User: The target is a PAS domain-containing protein from Fluviispira sanaruensis: MMDIIMILSNINNYFDFKEIHTLCPFGQNDMFSIVNILSEVLFASEGLKNFLGITDEEIIGKSSYDFTLQVENHEISETHGKLITEIGIVTKIKFRLIHKSGELFWVESTAKSFTQKNSEDTMFFCLMKQIHCF
The starting nanobody, numbered sequentially like the target, is: QVQLVETGGGLVQPGGSLRLSCAASGFDFSRTHIGWARQVPGKGLEWVSYILLFGYTLYQDSVKGRFTISRDNAKSTVYLQMNSLKPEDTAVYYCATASGFTRGVPRFDSWGQGTQVTVSS

Advisor: All structures and binding effects here are a model's predictions, not measurements.

User: In the first trial, could the nanobody swaps Y56W/F101G/R103Y boost affinity?

Advisor: No, predicted binding drops sharply, so the starting design remains the template, our running best. Its Y56 rests against target E78 and G81, F101 against I37 and I84, and R103 only grazes the target. The variant finds no reliable pose. Removing the ring at 101 may contribute, but no swap is isolated.

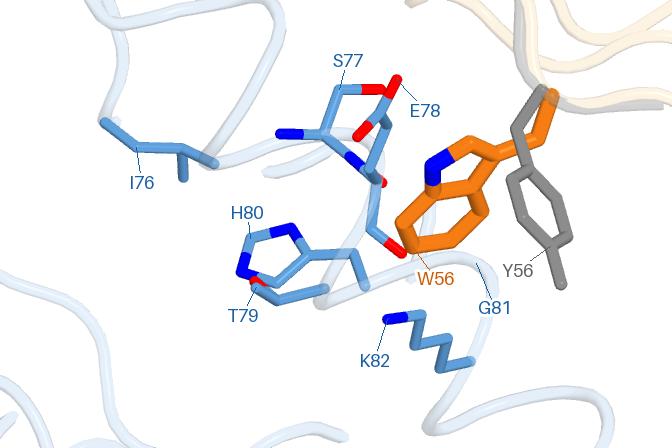
Y56W, overlaid on the template's pose near target E78 and G81, with the old side chain gray, the new orange and target residues blue. Dashes in these pictures mark polar contacts in a single prediction; a bond that most other predictions lack is treated as absent in the text.

User: Explain briefly how L58F/G100N/G104T changes binding.

Advisor: It erodes predicted binding. The template's L58 touches target T85, while both CDR3 glycines lie at the interface's fringe. The variant cannot be placed with confidence; added bulk or lost loop flexibility might be why.

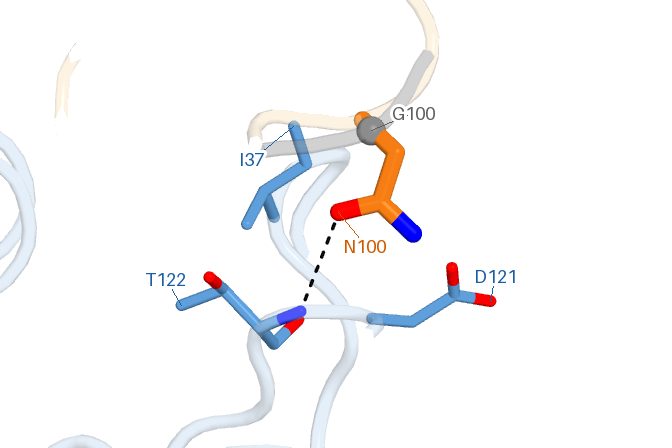
G100N near target I37, D121 and T122.

User: Tell me whether H33N/F54G/F101W affects binding.

Advisor: It seems to: predicted binding improves, making this the template. N33 keeps histidine's hydrogen bond to the target's I37 backbone. W101 retains phenylalanine's contacts, adding packing against target T122 and a hydrogen bond to the I84 backbone. G54 gives up packing against target Y65, N73 and S77, but nanobody L52, L53 and Y56 gain contacts with H80, L38 and S77, respectively, perhaps because CDR2 settles closer. Nanobody R31 loses its salt bridge to target D66, and L58 leaves T85. No single swap can take the credit.

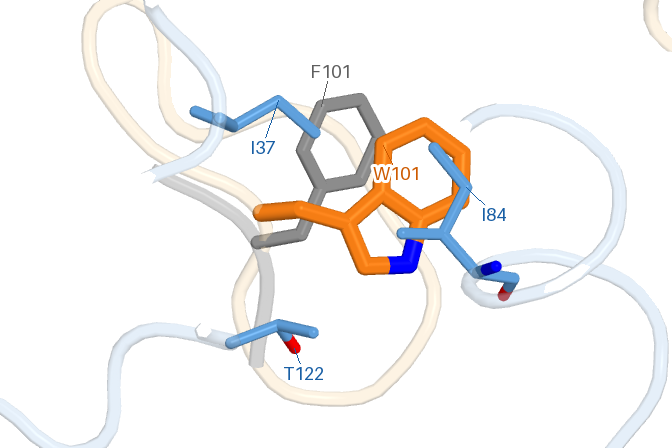
F101W beside target I37, I84 and T122.

User: Would the A98S variant outcompete the template?

Advisor: Yes, the model expects so, and it becomes the template. Both alanine and serine only brush target L38. Nanobody S99 now packs against L38, while W101 loses its I84 hydrogen bond and T122 packing. These contacts don't clearly explain the gain.

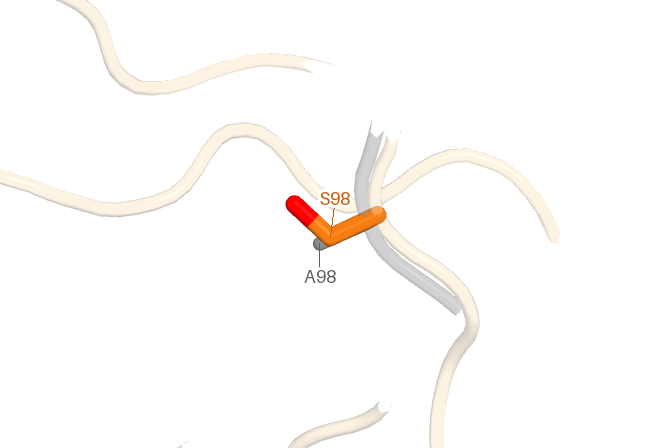
A98S, with no target residue close enough to draw.

User: Could T32L/Y56T/R107T strengthen binding?

Advisor: No, predicted binding falls steeply. Position 32 still only skims target L38. T56 adds hydrogen bonds to target S77 and E78 but loses tyrosine's contact with G81, and T107 cannot replace arginine's salt bridge to target D121. The extra hydrogen bonds apparently don't offset the combined changes.

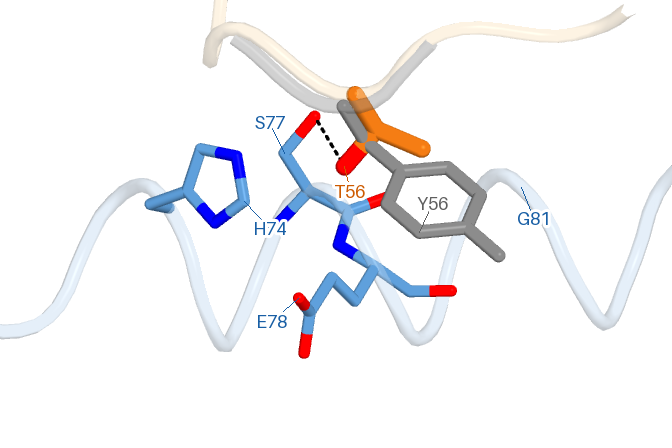
Y56T near target H74, S77, E78 and G81.

User: What does L53I/W101M/R107K do to binding?

Advisor: It greatly erodes modelled binding. I53 keeps leucine's contacts with target L38 and Y65, adding a backbone hydrogen bond to S77, and K107 preserves the D121 salt bridge. But M101 loses target I37, and nanobody L52, S99 and T102 lose packing against H80, L38 and E120. Flexible methionine may replace a broad ring poorly, though it isn't tested alone.

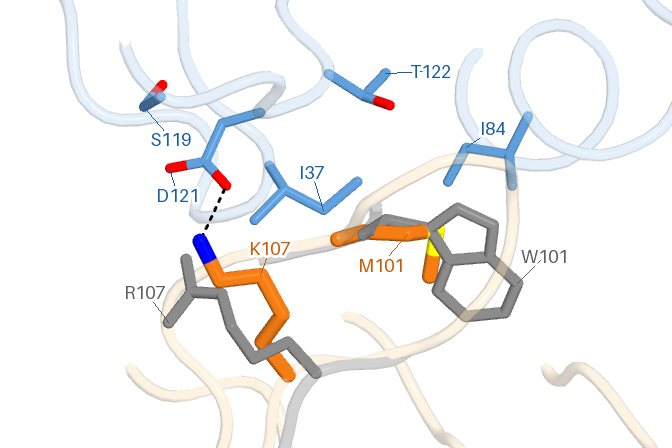
W101M and R107K near target I37, I84, D121 and T122.

User: Does L58R/S98N/W101Y affect binding?

Advisor: It seems to: predicted binding weakens drastically. Position 58 trades target G81 for T85, and 98 remains marginal. Y101 still touches target I37 and I84 but loses the backbone-to-backbone hydrogen bond with T122. Nanobody R103 also loses its salt bridge to target E120, so the damage may be shared.

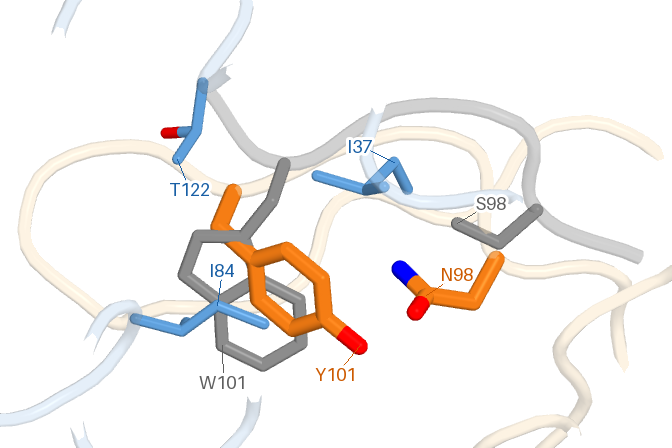
W101Y and S98N, with target I37, I84 and T122.

User: Would L53V outcompete the template?

Advisor: Yes, it is predicted to, and it takes over as template. Valine packs against target L38 and Y65 just as leucine does, while nanobody S99 loses its L38 contact. The shorter, branched side chain may fit this hydrophobic patch more neatly, but the contacts alone don't show why.

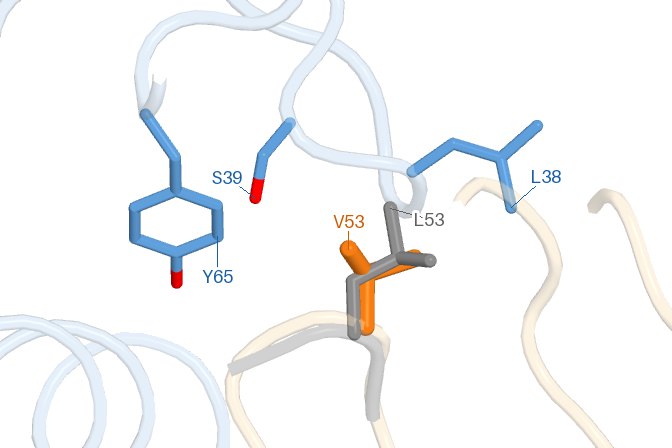
L53V beside target L38, S39 and Y65.

User: Could N33D/Y50F/R103G raise affinity?

Advisor: No, expected affinity is far lower. D33 loses the hydrogen bond to the target's I37 backbone, perhaps because aspartate lacks the donor that asparagine and histidine offer. F50 loses tyrosine's faint touch on I37, G103 forfeits the E120 salt bridge, and CDR2 loses contacts with target S77 and H80. Any of these could matter.

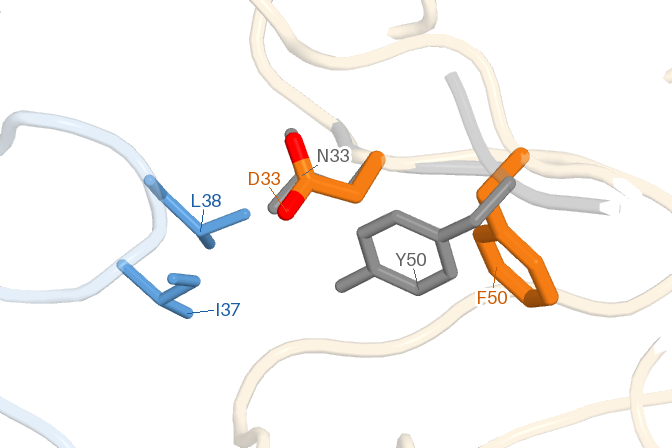
N33D and Y50F near target I37 and L38.

User: Explain how G54Y/G100P/R107I changes binding.

Advisor: It severely erodes predicted binding, leaving no dependable pose. In the template, G54's backbone hydrogen-bonds to target S77, G100 lies by I37 and D121, and R107 pairs with D121. Proline could distort CDR3, and isoleucine cannot form that salt bridge. Tyrosine's bulk alone is a doubtful explanation, since the starting design accommodates F54.

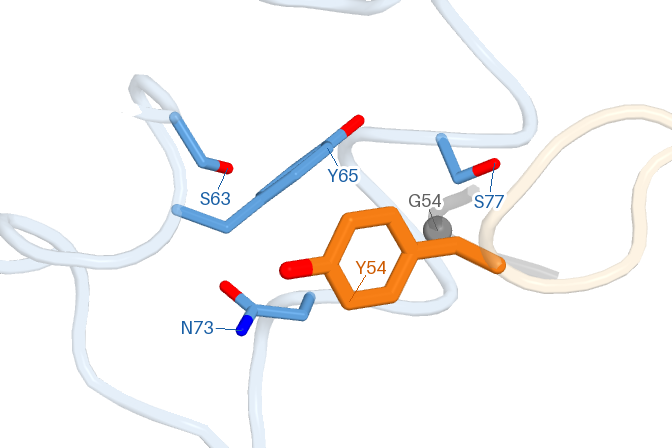
G54Y near target S63, Y65, N73 and S77.

User: Tell me whether L52Y/L58G/W101I affects binding.

Advisor: It appears to: modelled binding is much weaker, with no convincing pose. The template's L52 lies against target S77 and H80, L58 against G81, I84 and T85, and W101 against I37 and I84. Reshaping three hydrophobic contacts at once may spoil the fit along this target helix.

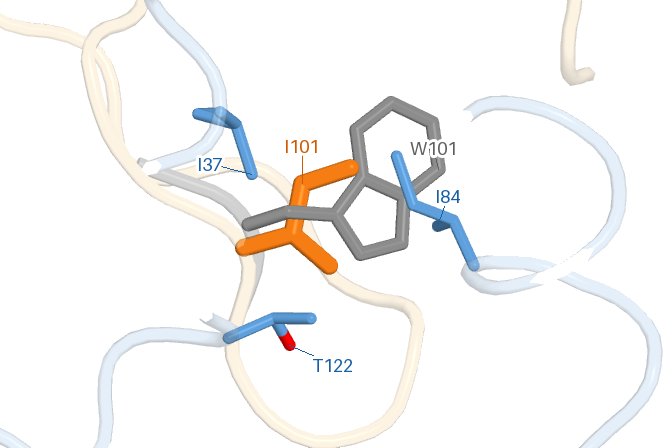
W101I near target I37, I84 and T122.

User: Would R31D/Y50K/T102A outcompete the template?

Advisor: No, it would likely lose badly, and the model settles on no pose. The template's R31 pairs with target E40 and hydrogen-bonds to the G61 backbone, Y50 grazes I37, and T102 touches E120 and hydrogen-bonds to D121. Aspartate could repel E40, and alanine lacks threonine's hydroxyl, but these effects aren't separated.

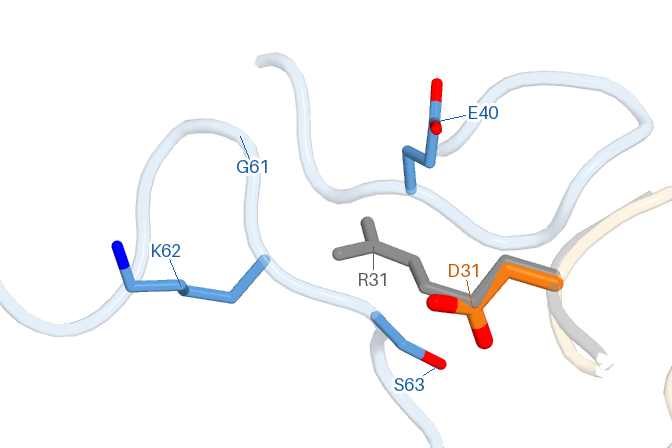
R31D, overlaid on the template's pose near target E40, G61, K62 and S63.

User: Could R103K boost affinity?

Advisor: No, predicted binding stays about level, and the template stands. Arginine's salt bridge with target E120 gives way to a glancing lysine contact. That bridge therefore seems dispensable, at least while the positive charge remains.

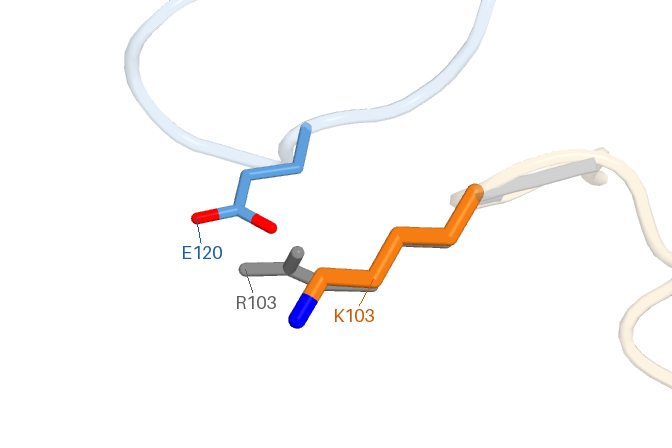
R103K beside target E120.

User: How does W101L change binding?

Advisor: It erodes predicted binding heavily. Leucine keeps the contacts with target I37 and I84 and the backbone hydrogen bonds to T122. However, nanobody L52 shifts from target S77 and H80 to I84, and L58 loses G81. This lone swap suggests that tryptophan's large, flat ring fills space leucine cannot and helps keep CDR2 seated.

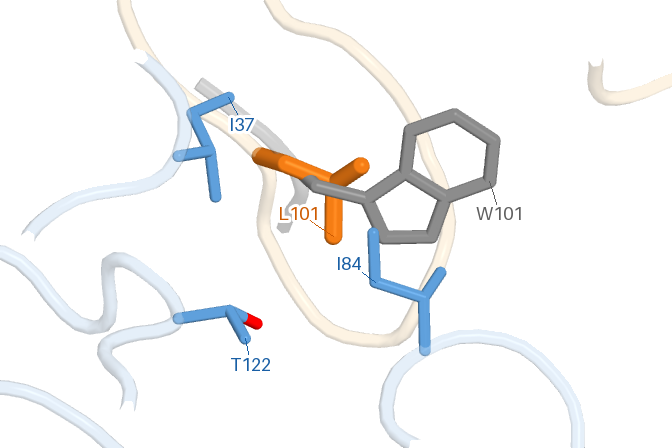
W101L beside target I37, I84 and T122.

User: Does L52H affect binding?

Advisor: It seems to: predicted binding weakens greatly. Leucine nestles against target S77 and H80, whereas histidine yields no trustworthy pose. A rigid, polar ring probably suits this spot poorly, consistent with the earlier variant containing L52Y.

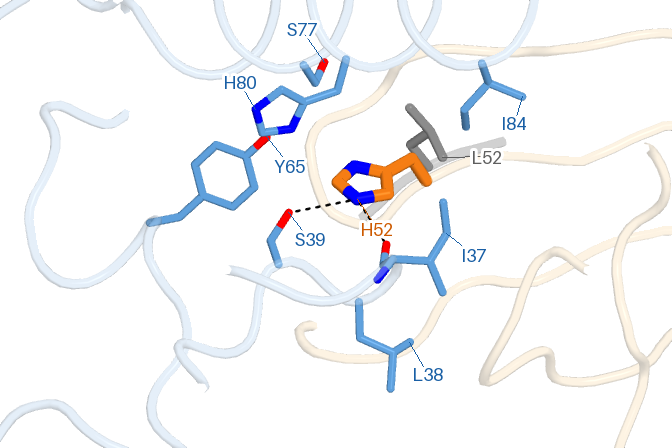
L52H near target I37, L38, Y65, S77, H80 and I84.

User: Would Y56H outcompete the template?

Advisor: Plausibly not; they look evenly matched in the model, so the template stays. Histidine keeps the backbone hydrogen bond to target S77 and the packing against S77 and E78. It loses G81, and nanobody L52 and G54 lose their S77 contacts, yet a smaller ring appears sufficient.

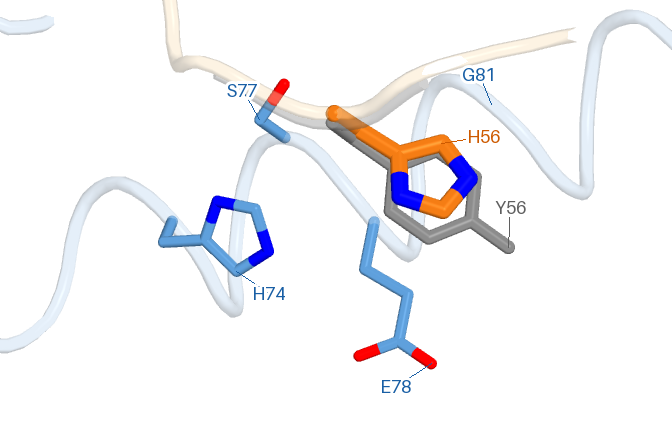
Y56H near target H74, S77, E78 and G81.

User: Which design is best overall?

Advisor: The template carrying H33N/L53V/F54G/A98S/F101W, which has a confidently modelled interface and is predicted to bind far better than the start: QVQLVETGGGLVQPGGSLRLSCAASGFDFSRTNIGWARQVPGKGLEWVSYILVGGYTLYQDSVKGRFTISRDNAKSTVYLQMNSLKPEDTAVYYCATSSGWTRGVPRFDSWGQGTQVTVSS

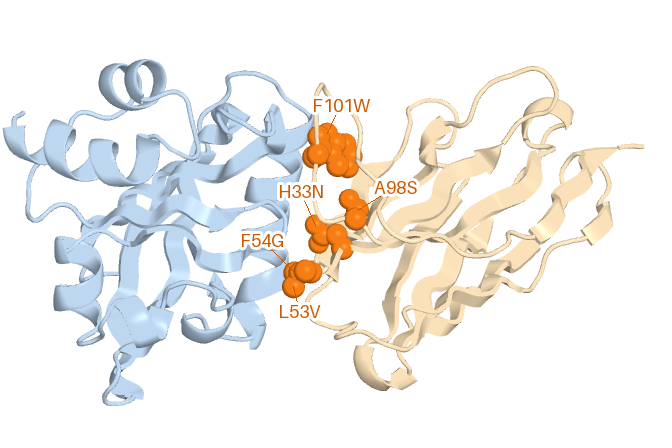
The final complex, with the target pale blue, the nanobody pale orange and side chains that differ from the start as orange spheres.

User: What does this target want from a binder?

Advisor: The predictions favor a hydrophobic center with polar contacts around it. The clearest preferences are tryptophan at nanobody position 101, against target I37 and I84 with its backbone bonded to T122, and leucine at 52, against S77 and H80. Valine beats leucine at 53, beside target L38 and Y65, and serine beats alanine at 98 for unclear reasons.

Along the target helix, the favored design bonds its backbone at 54 to 56 to H74 and S77, takes either tyrosine or histidine at 56, and rests L58 on G81, I84 and T85. Its N33 bonds to the target's I37 backbone, while R31, R103 and R107 meet the acidic E40, E120 and D121, with lysine also acceptable at 103. Support for positions 31, 33, 54, 58 and 107 is weaker, since they change only in combination.

The predictions argue against shrinking W101 or putting a polar ring at 52 and, more tentatively, against placing acidic residues at 31 or 33 or removing the charge at 107.